Student: The target is ribosome-binding factor A from Aromatoleum aromaticum: MPKEFSRSQRVAEQVRRELAELIRLEVKDPRVGFITLTDVEITPDYAHAKVFFTSMKGEEGLDEILTGLHRASGFLRRELGKRVRIHTLPELHFHYDSSVERGSRMSQLIDQVVRDDDARHKDDPES

The starting nanobody, numbered sequentially along its chain, is: EVQLVESGGGLVQAGGSLRLSCVASGIDLEKRGIAWYRQPPGNERDWVATIFKDDTSYADSVKGRFTVSRDNAKNTLYLQMNSLEPEDTATYYCWDLRNHIWGQGTLVTVSS

Backbone model:
């Protein structure tokens, strides 16, 4: 079974899905092009969201993409508020998700799972 | 190491003008998207302006009053603030869109 999601993790996934649709349908800045949102991390107070993305251009033109997304961030934040009902709308910060960054995040997740197993002792949690 | 250092903040009367500077090291501002943000006392950090090459953009609250510019020889970003209002009181930060690096900020106080 999959690991249970906290409320903040569920909100982050909803934000990722809604932002991906908004960017695809509503962001007309040609500098952005085709991007894929890979993950969203929201702070516990919901004030800030790290929005991770990849691009068909890889790192080529990354500064143009980031500028276009940043220019759209106020609009995206307002439109997100119409789709996701949370008390505080997060400020959006766009991060390029390189292969190095993806590998580092996977390593951190593996370490957390190992620590969780150690803390639980003999219990065999359902996956 | 990438560093951004803001300066030029101070006390100014409403209607006045002030020019902030952001000196960069470890990056070439000519090639980067850089933004100005501000954080009013007790409030969230708000976007003010962004510059990338010759393309600039501004928050609605500052359009027509603030101008961002860049001196490539000095690797320095400027924020020219005119017609200042008490609502412009904040700590002003420059921010590197790519590395997510913030400066230490410079305080601007606008008295009525």
């Amino acid at each position: 079974m999959p690991k249970e999601f906290s409320r903040s993790q569920r909100v982050a996934e909803q934000v990722r899905r809604e932002l991906a649709e908004l960017i695809r349908l509503e962001v007309k800045d040609p500098r952005v092009g085709f991007i894929t949102l890979t993950d969203v991390e929201i702070t516990p107070d919901y004030a800030h969201a790290k929005v991770f993305f990849t691009s068909m251009k890889g790192e080529e033109g990354l500064d143009e993409i980031l500028t276009g997304l940043h220019r759209a961030s106020g609009f995206l934040r307002r439109e997100l508020g119409k789709r996701v009902r949370i008390h505080t709308l997060p400020e959006l910060h766009f991060h390029y998700d390189s292969s190095v960054e993806r590998g580092s995040r996977m390593s951190q997740l593996i370490d957390q799972v190992v620590r969780d197993d150690d803390a639980r002792h003999k219990d065999d949690p359902e996956s | 190491e990438v560093q951004l250092v803001e300066s030029g903040g101070g006390l100014v009367q409403a209607g006045g003008s002030l020019r902030l500077s952001c000196v960069a090291s470890g990056i070439d501002l000519e090639k980067r998207g850089i933004a100005w943000y501000r954080q009013p006392p007790g409030n969230e950090r708000d976007w003010v302006a962004t510059i990338f090459k010759d393309d600039t953009s501004y928050a609605d609250s500052v359009k027509g009053r603030f101008t961002v510019s860049r001196d490539n020889a000095k690797n320095t970003l400027y924020l020219q603030m005119n017609s200042l209002e008490p609502e412009d009181t904040a700590t002003y930060y420059c921010w590197d869109l790519r590395n997510h690096i913030w400066g230490q900020g410079t305080l601007v106080t606008v008295s009525s």

Tutor: The structures and effects we discuss are a model's predictions, plausible but unconfirmed by measurement.

Student: What does H100->N do in the binder's CDR3?

Tutor: It is predicted to diminish binding sharply. H100 rests against the target's H93 and H95, hydrogen bonding to H95 and the backbone of F94. The variant cannot be placed reliably, so which contacts suffer is unclear. The starting design remains our baseline.

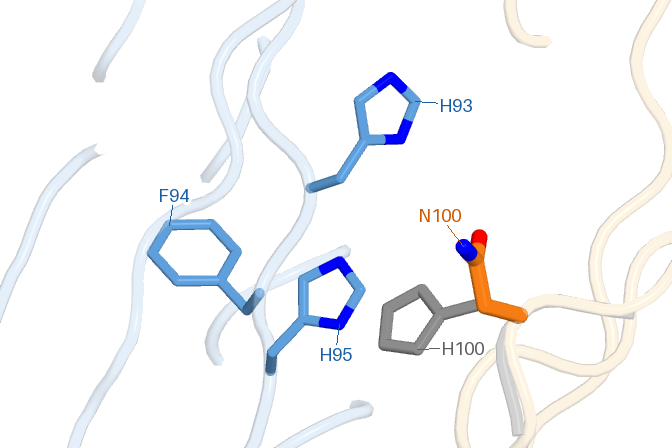
H100->N is laid onto the baseline pose, with the old side chain gray, the new one orange, and target residues H93, F94 and H95 blue. Throughout, dashed lines are the polar contacts of just the one model drawn; the discussion ignores those that don't recur across predictions.

Student: And a larger ring there, H100->W?

Tutor: This is also predicted to be very harmful, and no dependable pose emerges. Tryptophan may be too bulky to reproduce histidine's hydrogen bonds along the target strand.

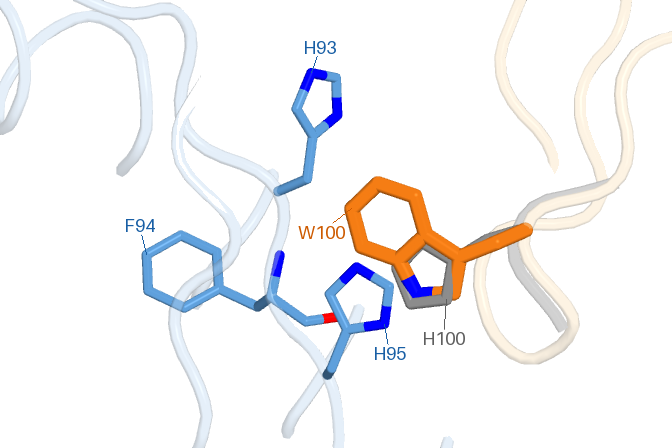
H100->W is overlaid on the baseline pose beside target H93, F94 and H95.

Student: What about F52->H in CDR2?

Tutor: The variant is predicted to bind more weakly. F52 lies against target D63, E64 and T67. A smaller, more polar ring may cover that stretch of helix less well, though its placement is uncertain.

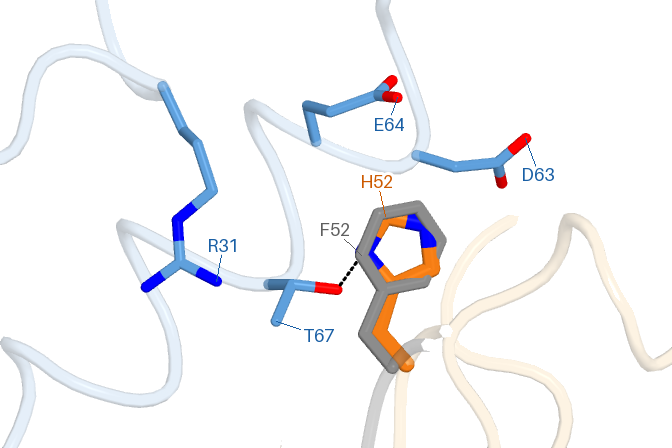
F52->H is shown with target D63, E64 and T67.

Student: How does D55->S fare in the same loop?

Tutor: It is predicted to be strongly deleterious. D55 forms salt bridges with target R31 and R71, which neutral serine cannot do. Lost charge pairing is the likely cause, although there is no trustworthy structure of the variant complex.

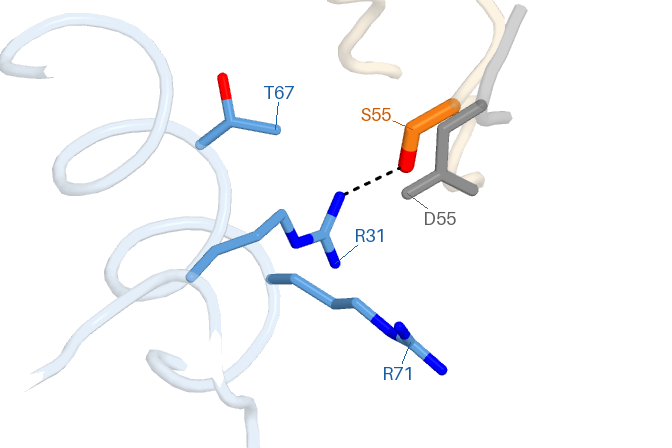
D55->S appears near target R31, T67 and R71.

Student: Suppose G33->Q in CDR1 comes with W95->S in CDR3?

Tutor: Together they are predicted to diminish binding greatly. The binder's G33 only grazes target T67, while its W95 leans on target H70. Glutamine could crowd the helix and serine could leave a hollow, but the pose is unresolved and neither substitution is tested alone.

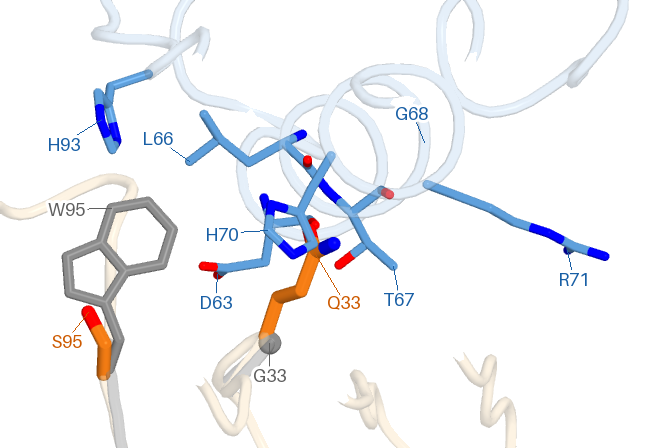
G33->Q and W95->S are laid onto the baseline pose near target T67, H70 and H93.

Student: What happens with R98->H in CDR3?

Tutor: That design is predicted to bind far more weakly. R98 lies along target L62 and L66 and makes a salt bridge with D63. Histidine is shorter and mostly uncharged, so it probably cannot fill both roles, though the model settles on no clear arrangement.

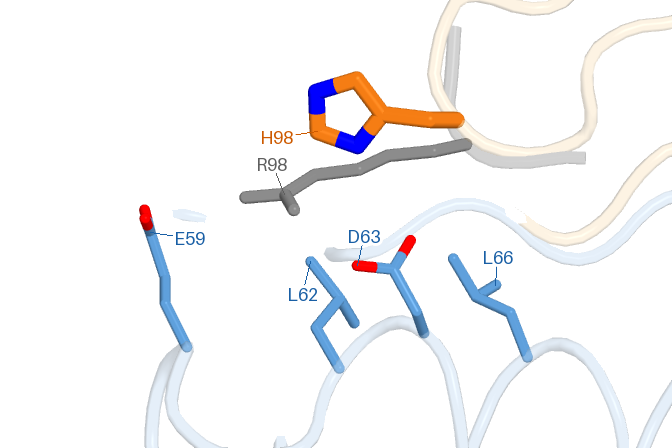
R98->H is overlaid on the baseline pose beside target L62, D63 and L66.

Student: And T50->N in CDR2?

Tutor: It is predicted to boost binding greatly, and becomes the baseline. T50 touches and hydrogen bonds to target H70. N50 instead sits against target T67 and bonds to its backbone, a job well suited to an amide.

The whole binder also shifts. Its G33 backbone gains a hydrogen bond to target D63, while framework E44 meets target R77 and framework R45 forms a salt bridge with target E91. In exchange, F52 leaves target T67, K53 loses its salt bridge to target E64, and R98 leaves target L66. The gain may owe as much to this reseating as to the new bond.

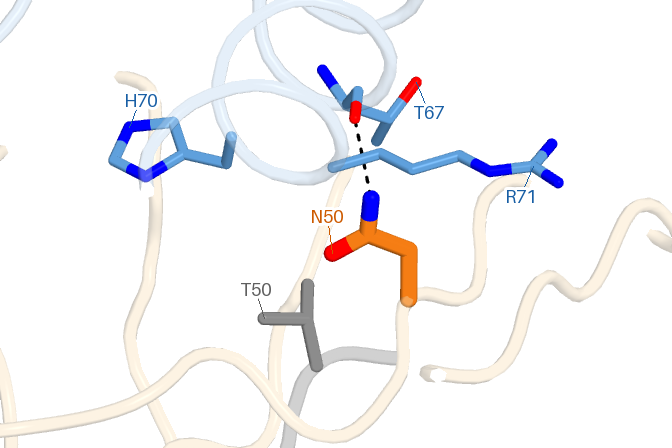
T50->N is shown with target T67, H70 and R71.

Student: From that baseline, what do N50->T and L97->F do together?

Tutor: The pair is predicted to be very harmful. It removes the amide that bonds to target T67, and enlarges a CDR3 leucine nestled against target L66, T67 and H70. Either could matter, and the variant has no reliable pose to help separate them.

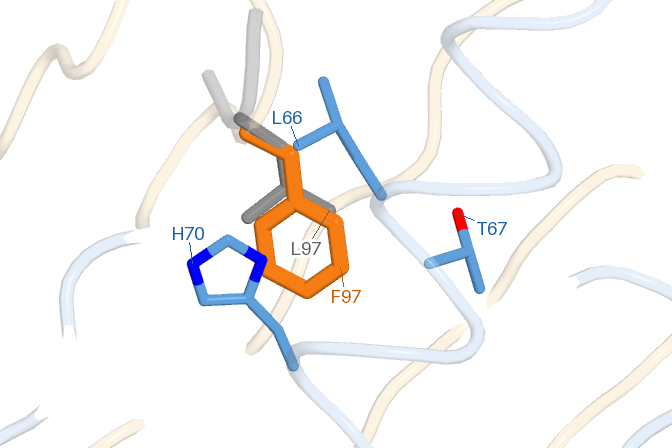
L97->F appears beside target L66, T67 and H70.

Student: The next step combines S57->D in CDR2 with H100->N. What is the result?

Tutor: This design is predicted to bind more tightly, and both substitutions join the baseline. S57 hydrogen bonds to target R31 and touches R71, whereas D57 forms salt bridges with both. N100 keeps histidine's hydrogen bonds to target H95 and the F94 backbone. Elsewhere, the binder's W95 and W102 gain contact with target E91 and H93 respectively, while R98 loses a bond to the backbone of target E59.

The added charge pairing is a plausible reason, but this step does not isolate it. Since H100->N alone is predicted to harm the starting design, its effect seems to depend on the pose or the accompanying substitutions.

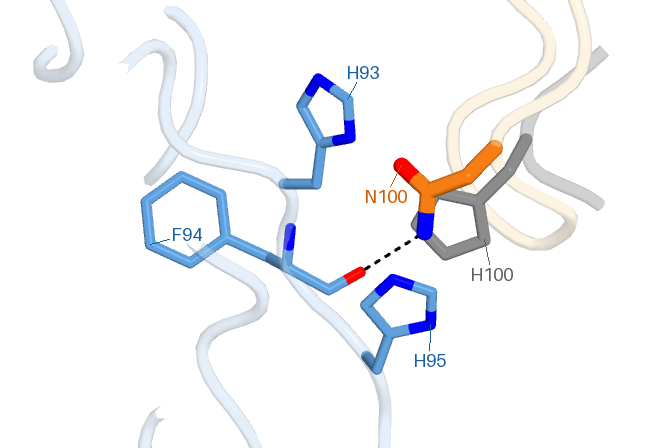
H100->N is shown with target H93, F94 and H95.

Student: How does R98->H behave in this setting?

Tutor: Again it is predicted to be strongly deleterious. Here R98 touches target L62 and pairs with D63. The variant's placement is doubtful, but histidine presumably still lacks the reach and charge.

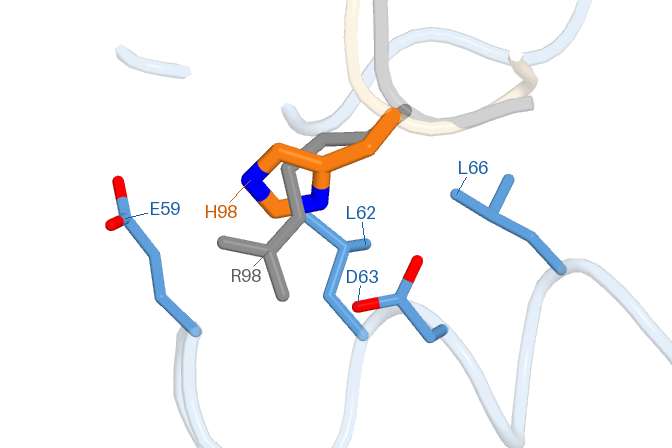
R98->H is laid onto the baseline pose near target E59, L62 and D63.

Student: What about R98->K?

Tutor: Lysine too is predicted to diminish binding sharply, with no convincing pose. Positive charge alone therefore seems insufficient. Arginine's longer side chain and flat, branched tip may engage target D63 in a way lysine cannot.

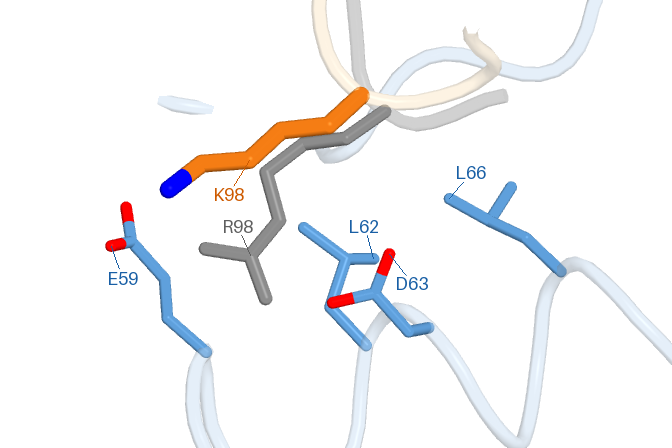
R98->K is overlaid on the baseline pose near target E59, L62 and D63.

Student: And next door, L97->M?

Tutor: The variant is predicted to bind much more weakly. Methionine touches target L66, T67 and H70 just as leucine does, so the local contacts do not explain it. Farther away, binder Y37 loses its packing against target H70 and its hydrogen bond to S73, and binder E44 stops resting on target R77, although R98 regains its bond to target E59. Leucine's branched shape may help seat the framework.

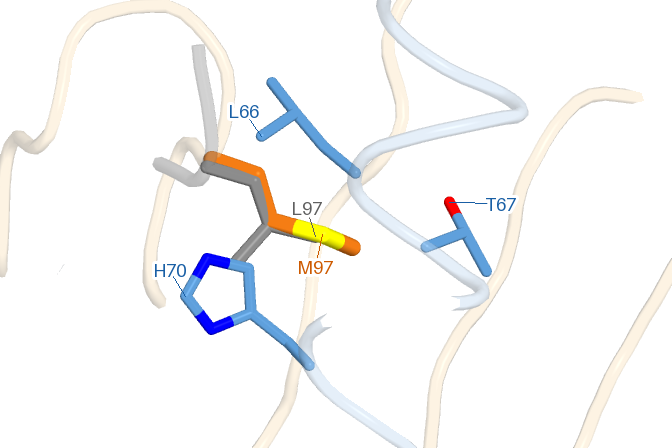
L97->M appears with target L66, T67 and H70.

Student: What comes of G33->S with R98->T?

Tutor: They are predicted to be very harmful. In the baseline, both positions hold target D63, G33 through its backbone and R98 through a salt bridge. Losing arginine would fit the earlier steps, but serine's share is unknown and the variant's pose is uncertain.

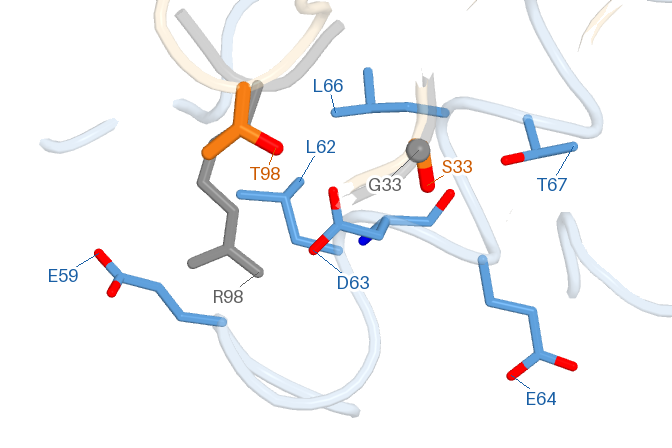
G33->S and R98->T are laid onto the baseline pose near target L62, D63 and T67.

Student: How about F52->R?

Tutor: It is predicted to diminish binding greatly. F52 rests on target D63 and E64, yet offering these acids a positive partner yields no reliable complex. The position may call for a ring lying against the helix more than for an opposite charge.

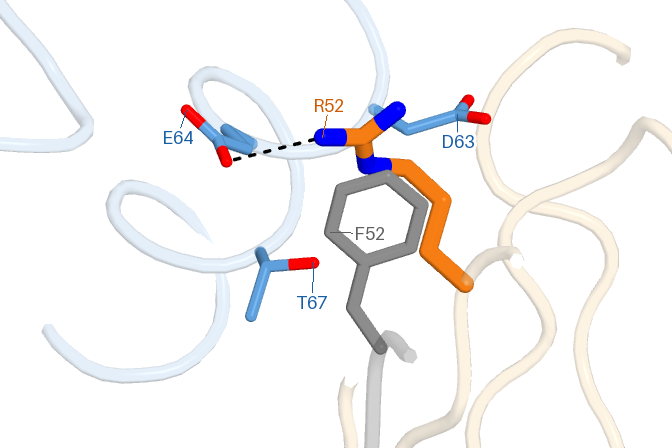
F52->R is shown beside target D63, E64 and T67.

Student: And F52->Y?

Tutor: That is predicted to be neutral, so the baseline keeps phenylalanine. Tyrosine preserves the contacts with target D63 and E64 and adds T67, while R98 bonds to the backbone of target E59. The shared six-membered ring seems sufficient, and the extra contacts bring no clear gain.

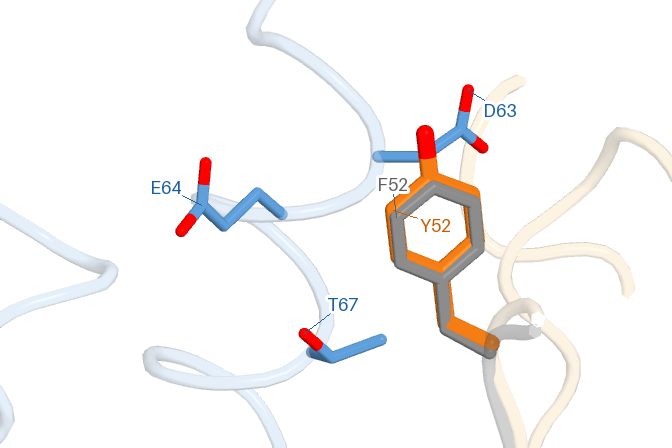
F52->Y appears with target D63, E64 and T67.

Student: What does G33->A do?

Tutor: It is predicted to be harmless, without enough benefit to be kept. Alanine retains the backbone hydrogen bond to target D63 and also nudges against that residue. There is apparently room for a methyl group.

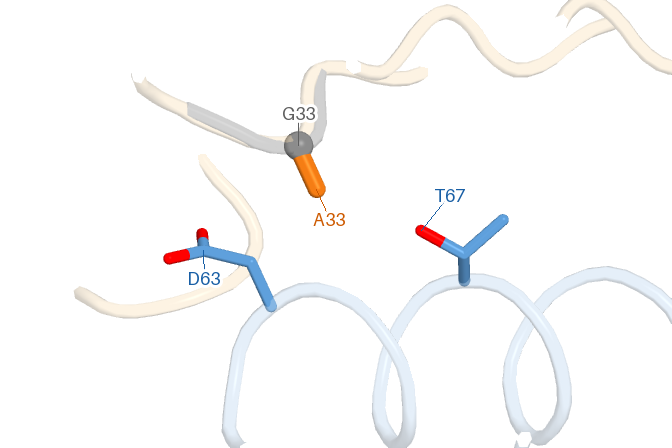
G33->A is shown near target D63 and T67.

Student: What if N50->T is paired with F52->L?

Tutor: That design is predicted to bind far more weakly. T50 still touches target T67 but lacks the bond to its backbone. L52 contacts target D63, E64 and T67, and binder K53 recovers its salt bridge with E64. Losing the amide, the aromatic ring or both seems to outweigh those additions.

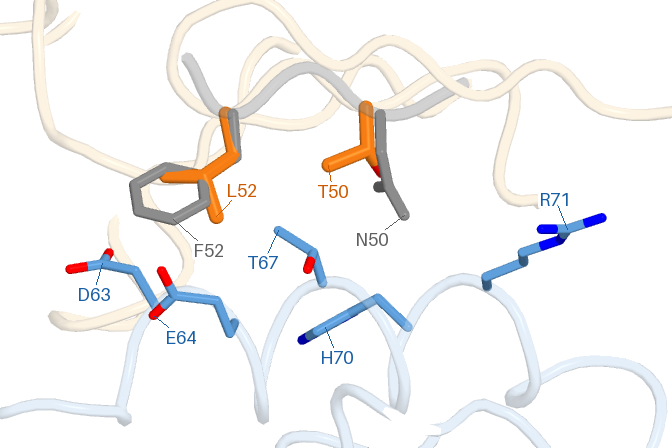
N50->T and F52->L appear with target D63, E64, T67 and H70.

Student: And N50->Q?

Tutor: It is predicted to be neutral, and asparagine stays. Glutamine likewise rests on target T67 and bonds to its backbone, suggesting that the amide matters more than the exact length.

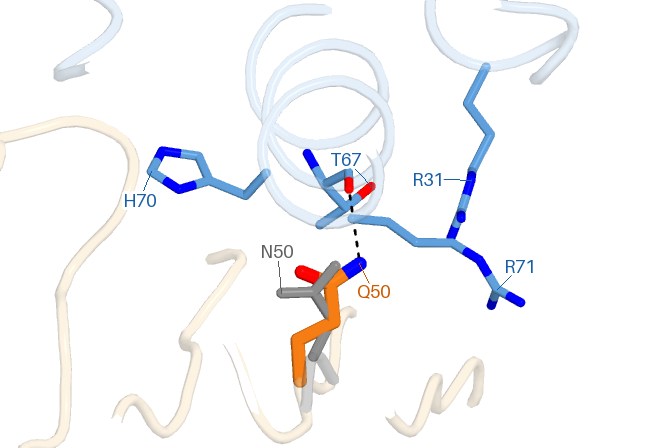
N50->Q is shown beside target T67, H70 and R71.

Student: Which design comes out best overall?

Tutor: The one carrying T50->N, S57->D and H100->N, which has a confidently modelled interface and is predicted to bind far more tightly than the start: EVQLVESGGGLVQAGGSLRLSCVASGIDLEKRGIAWYRQPPGNERDWVANIFKDDTDYADSVKGRFTVSRDNAKNTLYLQMNSLEPEDTATYYCWDLRNNIWGQGTLVTVSS

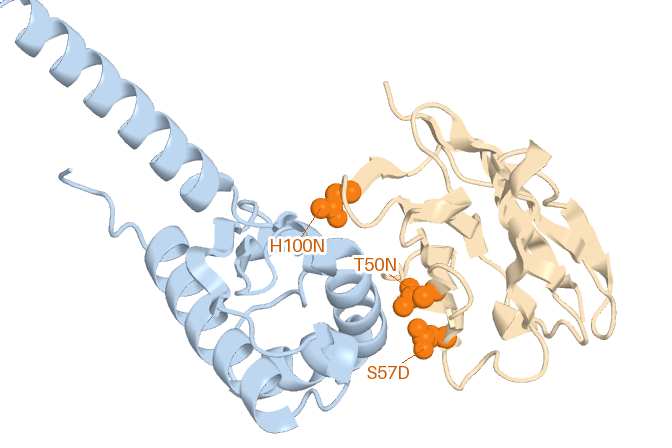
The final complex shows the target in pale blue and the binder in pale orange, with side chains that differ from the start as orange spheres.

Student: So what does this target want from a binder?

Tutor: Along the target helix bearing D63, T67 and H70, the predictions favor an amide at binder position 50, phenylalanine or tyrosine at 52, leucine at 97 and arginine at 98. Glycine or alanine suits position 33, whose backbone does the bonding.

They also favor an acidic side chain facing target R31 and R71, supplied by D55 at the start and D57 in the final design. On the target strand, binder N100 hydrogen bonds to F94 and H95, though it is favored only alongside N50 and D57. The binder's Y37, W47 and W95 surround target H70, and its E44 and R45 pair with target R77 and E91, but none of those five is varied alone.

The predictions argue against histidine or lysine at 98, methionine at 97, histidine or arginine at 52, threonine at 50 and, in the starting design, serine at 55 or tryptophan at 100. At 97 and 98, they favor keeping the side chain's particular shape as well as its greasiness or charge.